# Changing a nanobody against a nucleotidyl transferase domain protein

The target was a polymerase nucleotidyl transferase domain-containing protein from the Bacteroidota/Chlorobiota group.

Target sequence: MNSKEKHIIALIKSKIQGKNPEADIILFGSHARGNANNDSDWDILILLKSSDVSRKLEQEYRHELFDVELETGEPISTFVFSKTDWETNHSVTPLYYNISREGIRI

Starting nanobody, numbered sequentially: EVQLVESGGGLVQAGGFLRLSCELRGSTVSRYIMAWFRQAPGKEREFVAGMLRNGGTVEFVKGRFTISRDNAKSTVYLQMSSLKPEDTAIYFCARHDDKYIISLTADGYYWGRGTQVTVSS

Here is the predicted structure of the unmutated complex.
Amino acid sequence: MNSKEKHIIALIKSKIQGKNPEADIILFGSHARGNANNDSDWDILILLKSSDVSRKLEQEYRHELFDVELETGEPISTFVFSKTDWETNHSVTPLYYNISREGIRI
Amino acid sequence: EVQLVESGGGLVQAGGFLRLSCELRGSTVSRYIMAWFRQAPGKEREFVAGMLRNGGTVEFVKGRFTISRDNAKSTVYLQMSSLKPEDTAIYFCARHDDKYIISLTADGYYWGRGTQVTVSS
């Protein structure tokens, strides 16, 4: 990873951990694989200890990372689930499979 | 018992090269997420490079440090080039029982004893 990529990761981590120190933050997609192009989003999965993740709570996390988009000019796609729901109800999905092959916990 | 044995550290001039080795005893390196971290005096351990079970890599010192492995020798390497005084640290080999993803944080790793790398100006 270059200095710009490390800076973006640090900003994402700082924003999310400032809101919730227990959140798991996982980078996936082309930036995790090292084959991103100019149009590639930063794909970020946030896993929360909460048993329920409402649409409102999801939007709060998405807004935190939108500030990083504004600061860096880099588009960010944000995905938010409870950790329990992710492991129980999403473990057979293509998304789960892709993250399990390429994910980077930041 | 699974053990991590690092070697290859030492004193080197700025601009120099080193190759660190980490032998995994009691299992094979391809069964684990393998990583190198470093710790300078008074600082926290920081991620340097990691390797997925499938051979994919994450390298934080791009262009200077490269992670590789030799499955037959059950060994992971860190090839270090263009060394700078700020690279001076104890370098730790680590494994993670997570089957699928690299962690940039120190939590959840099993550690070797570390090997000292000192880069003089």

All structures and effects on binding described here came from computational prediction, not from measurement.

## 1. I102L

The first variant changed the binder's I102, a CDR3 residue whose backbone hydrogen-bonded to that of target R105. The modelled interface improved, and this became the working design. L102 kept that bond and added another to the backbone of target G103, while binder N54 bonded to the backbone of target R101. Leucine branches farther from the main chain than isoleucine and may have let the backbones pair more easily.

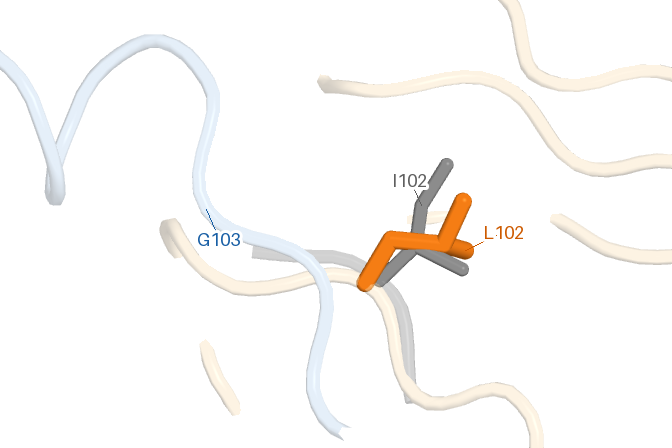
I102L beside target G103, with the old side chain gray, the new one orange and the target blue. Dashes in these pictures mark polar contacts in a single prediction; the text follows the consensus of the predictions, so the two can differ.

## 2. L104R

Binder L104, in CDR3, lay against target I104 and I106 and paired with the backbone of R105. Arginine here was predicted to be very damaging, so leucine stayed. The variant could not be placed reliably on the target. A charged group was probably ill suited to the two hydrophobic isoleucines.

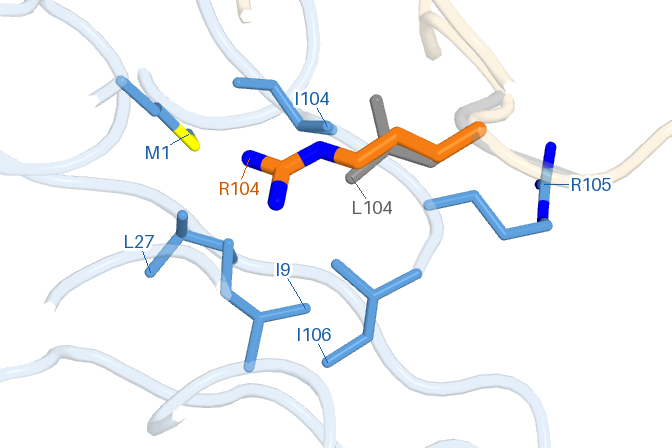
L104R overlaid on the earlier pose, with target M1, I9, L27 and I104 to I106.

## 3. E59L

Leucine replaced the binder's E59, in CDR2, which shared a backbone hydrogen bond with target M1. The change was predicted to be harmless but brought no clear gain and was set aside. The bond persisted, as might be expected of a contact needing no particular side chain.

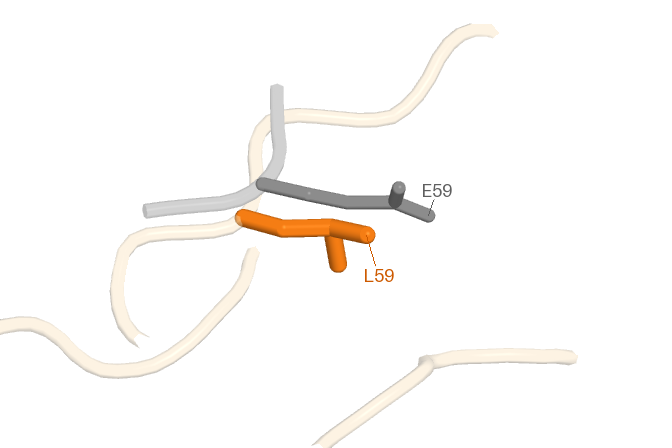
E59L, with no target residue near enough to draw.

## 4. L104Y

Tyrosine took the place of binder L104, next to target I104 and I106. By the model, this variant was far less likely to bind, and it was dropped. No dependable pose emerged, though a large, rigid ring may have fitted the site poorly.

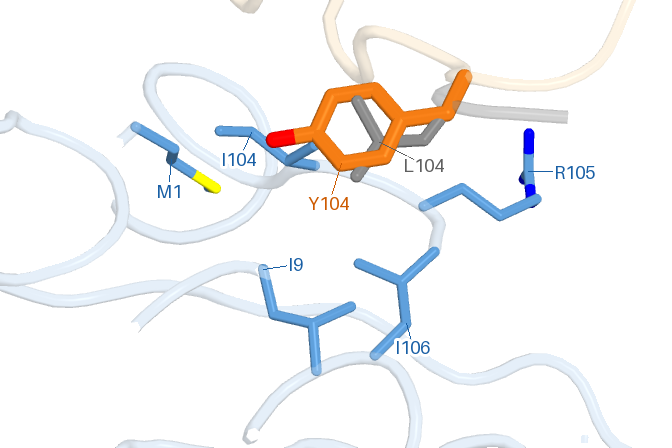
L104Y with target M1, I9 and I104 to I106.

## 5. L52R

The binder's L52, in CDR2, only grazed target R101 and G103. With arginine there, the modelled interface improved greatly, and the change joined the working design. R52 hydrogen-bonded to the backbone of target R101, E102 and G103 and rested against the first two. Binder I101 gained contact with target I99, while binder N54 lost its bond. Arginine's reach and multiple hydrogen-bond donors probably suited the carbonyl oxygens where this target helix ended.

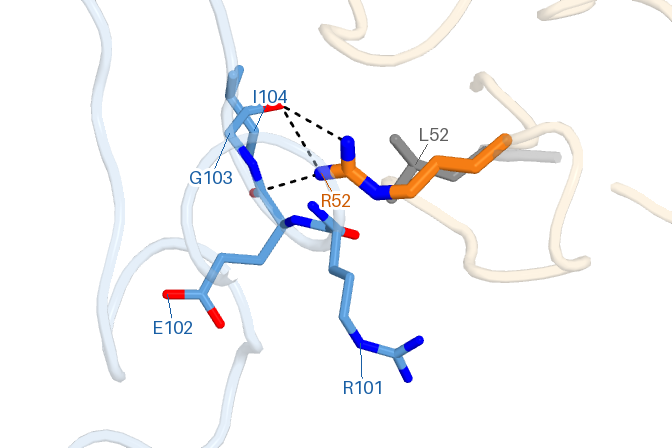
L52R with target R101, E102, G103 and I104.

## 6. E59L, K99P and S103T

Three binder residues changed together: E59 paired with the backbone of target M1, and in CDR3, K99 had no lasting contact and S103 brushed target R105. The predicted effect was positive, and all three changes were carried forward. L59 kept the backbone bond and P99 remained unengaged, but T103 lay against target R105 and hydrogen-bonded to it. That contact offered one explanation and stiffening of the loop by proline another; this variant could not separate them.

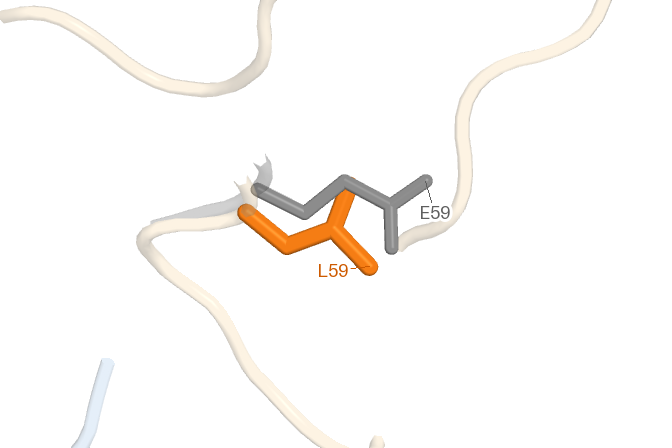
E59L, one of the three changes, with no target residue within drawing range.

## 7. R52L

Binder R52, which touched target R101 and E102 and bonded to the backbone of E102 and G103, was returned to leucine. The modelled interface deteriorated sharply, and arginine was retained. L52 only skimmed those three residues. Its side chain could donate no hydrogen bonds, which likely explained the loss.

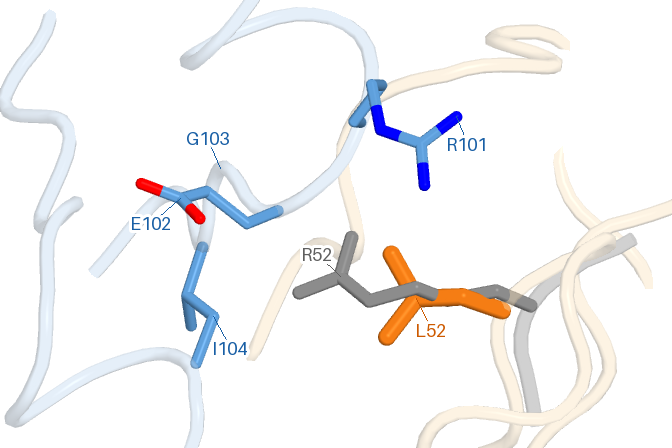
R52L beside target R101 to I104.

## 8. N54Y, L102I and T103A

Before these changes, binder N54 in CDR2 scarcely reached target R101, binder L102 paired with target G103 and R105, and binder T103 bonded to R105. The combination was predicted to be harmful and was not kept. Y54 settled against target R101 and I102 held both backbone bonds, but A103 nearly lost touch with target R105. The missing threonine hydroxyl was a plausible cause, although the other changes could have contributed.

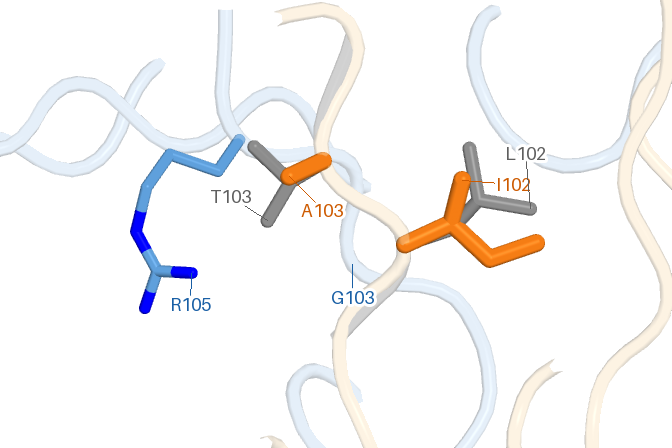
L102I and T103A with target G103 and R105.

## 9. L104F

Phenylalanine was substituted for binder L104, the neighbour of target I104 and I106. The predicted effect was strongly negative, leaving the working design unchanged. F104 preserved leucine's contacts and also reached target M1, so the contacts alone did not explain the result. The flat ring may have fitted less comfortably than leucine's branched tip.

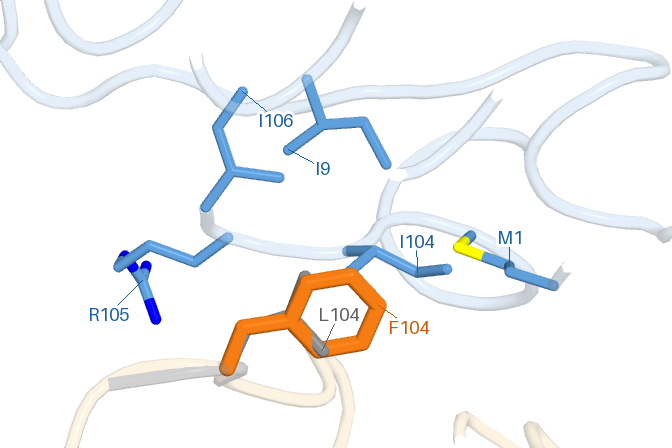
L104F among target M1, I9 and I104 to I106.

## 10. L59F, D98P and Y100F

This variant altered binder L59, bonded to target M1, and two CDR3 residues: D98, salt-bridged to target R105, and Y100, resting on target S100. The model made it less likely to bind, and it was discarded. F59 kept its bond, but neither P98 nor F100 held a steady contact. Binder R52 and L102 lost their bonds to target G103, as did binder T103 to R105. New contacts from binder R52 to the backbone of target A32 and from binder I101 to target S100 apparently did not compensate. Removing the charge or constraining the loop may have disturbed CDR3, but no single change could be blamed.

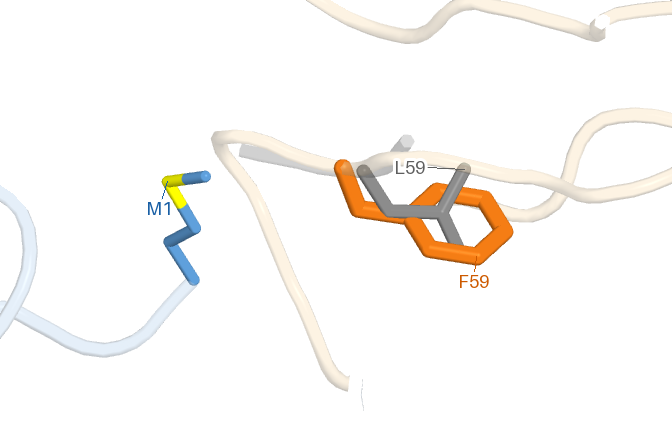
L59F beside target M1.

## 11. T103G

Glycine removed the side chain of binder T103, which leaned on target R105 and hydrogen-bonded to it. The modelled interface deteriorated, so threonine remained. G103 made only a glancing contact with that arginine. This single change supported a role for the threonine side chain, though glycine's flexibility may also have cost something.

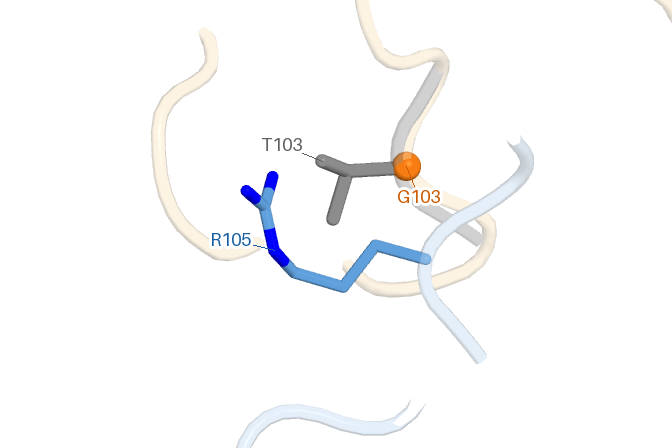
T103G beside target R105.

## 12. T105D

The binder's T105, in CDR3, lightly touched target K13, R105 and I106. Aspartate was predicted to be tolerated, with essentially no net effect, and was not adopted. D105 formed a salt bridge with target K13. The attraction may have been offset by the cost of drawing both charges away from water.

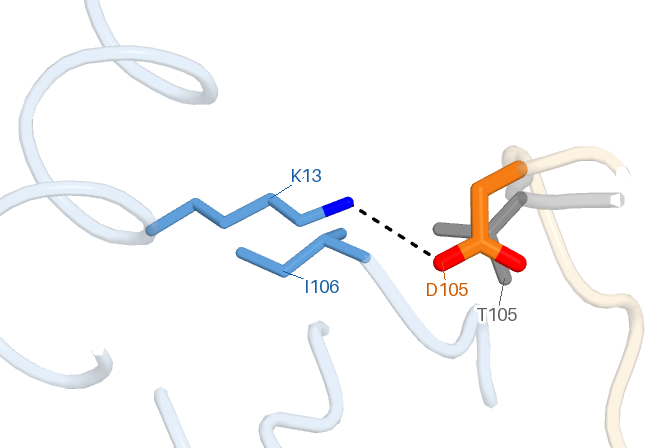
T105D with target K13 and I106.

## 13. L59Y, Y100F and I101V

Here the changes fell on binder L59, paired with target M1; Y100, against target S100; and I101, against target I99, I104 and R105. Together they were predicted to be harmful, and none was retained. Y59 and F100 maintained the old contacts, while V101 exchanged target I99 for I26 and G103. The contacts gave no clear cause. Both variants containing Y100F had fared worse, but neither isolated it.

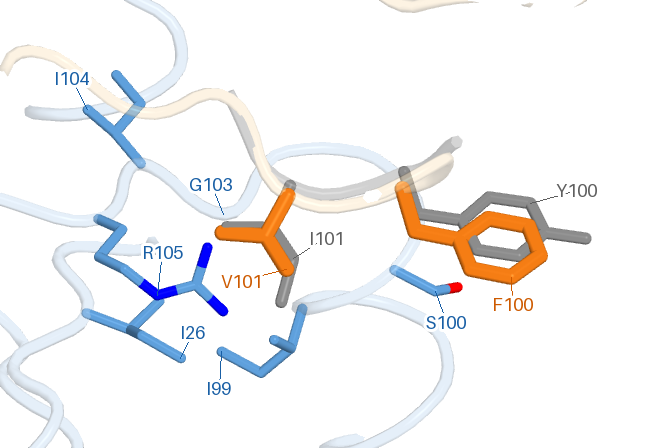
I101V and Y100F with target I26, I99, S100 and G103 to R105.

## 14. L104P

Proline replaced binder L104, which contacted target I104 and I106 through its side chain and R105 through its backbone. Binding became much less likely, by the model, and the variant was dropped. P104 touched only target I104. Proline's lack of an amide hydrogen probably cost the backbone bond, and its compact ring seemed too short to reach target I106.

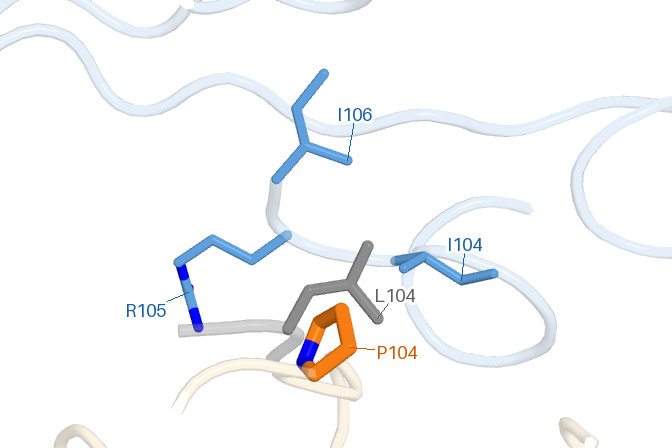
L104P with target I104, R105 and I106.

## 15. T103F

Binder T103, a hydrogen-bond partner of target R105, became phenylalanine. This change was predicted to be highly damaging and was not kept. The binder shifted on the target, F103 found no stable contact, and binder D98 lost its salt bridge to R105. A bulky nonpolar ring probably could not fit into the polar arrangement around that arginine.

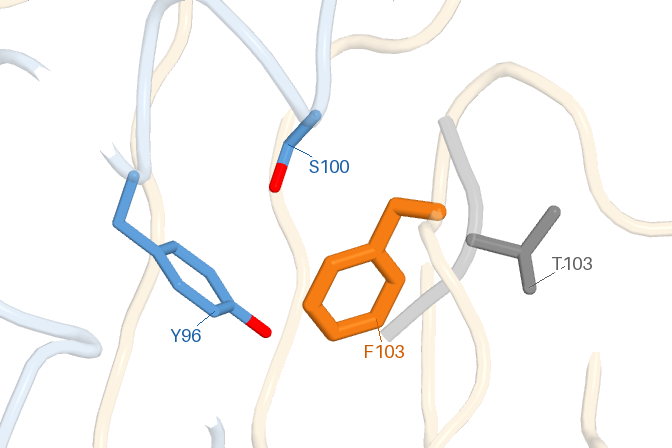
T103F with target Y96 and S100, the earlier binder overlaid on the variant's pose.

## 16. L104W

Tryptophan was introduced where binder L104 met target I104 and I106. The modelled interface deteriorated severely, and leucine again stayed. W104 kept the old contacts and added target M1 and I9. However, the backbone bond to target M1 passed from binder L59 to F60, which lost its bond to target K6. The large ring may have gained its contacts by crowding the neighbouring part of the interface.

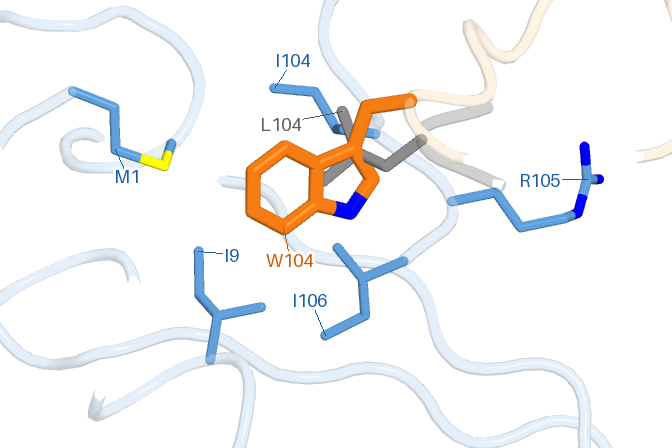
L104W among target M1, I9 and I104 to I106.

## 17. R52K

Lysine preserved the charge of binder R52, which lay along target R101 and E102 and bonded to the backbone of E102 and G103. The predicted effect was strongly negative, so the working design kept arginine. K52 made both bonds but lost the packing. Charge and hydrogen bonding therefore seemed insufficient without arginine's broad, flat guanidinium group.

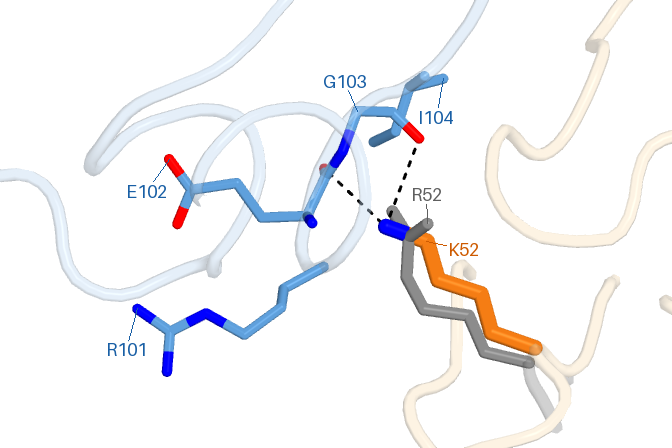
R52K beside target R101 to I104.

## What the predictions favored

The best design was variant 6, carrying L52R, E59L, K99P, I102L and S103T. Its interface was confidently modelled and predicted to be far better than the starting one.

Final sequence: EVQLVESGGGLVQAGGFLRLSCELRGSTVSRYIMAWFRQAPGKEREFVAGMRRNGGTVLFVKGRFTISRDNAKSTVYLQMSSLKPEDTAIYFCARHDDPYILTLTADGYYWGRGTQVTVSS

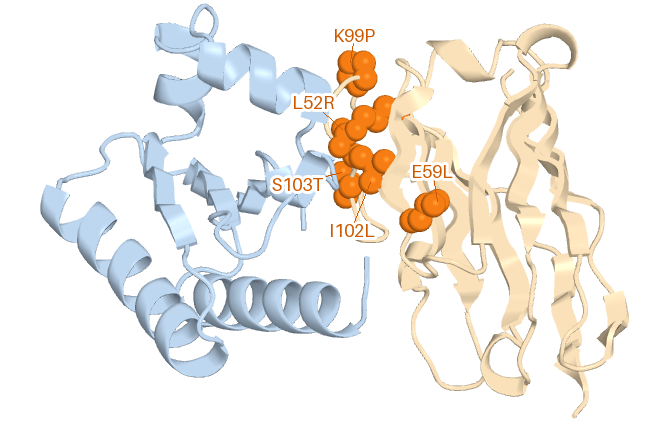
The final complex, with the target pale blue, the binder pale orange and the changed side chains as orange spheres.

The predictions favored a binder that engaged target R101 to I106 with closely fitted side chains. Binder position 52 needed arginine, which combined packing with bonds to the target backbone as neither leucine nor lysine did. Position 104 needed leucine against target I104 and I106; arginine, proline and aromatic rings were all predicted to be very damaging.

Leucine was preferred at binder position 102 for backbone pairing, and small, polar threonine at 103 beside target R105, where glycine and especially phenylalanine were best avoided. The binder's acidic D98, aromatic Y100 and hydrophobic I101 seemed worth preserving, although they were changed only in combinations, and its V58 and F60 made contacts that went untested. Binder positions 59 and 105 each tolerated a substitution. Overall, the predictions favored keeping the backbone pairing and side-chain fit intact over adding bulk to reach more of the target.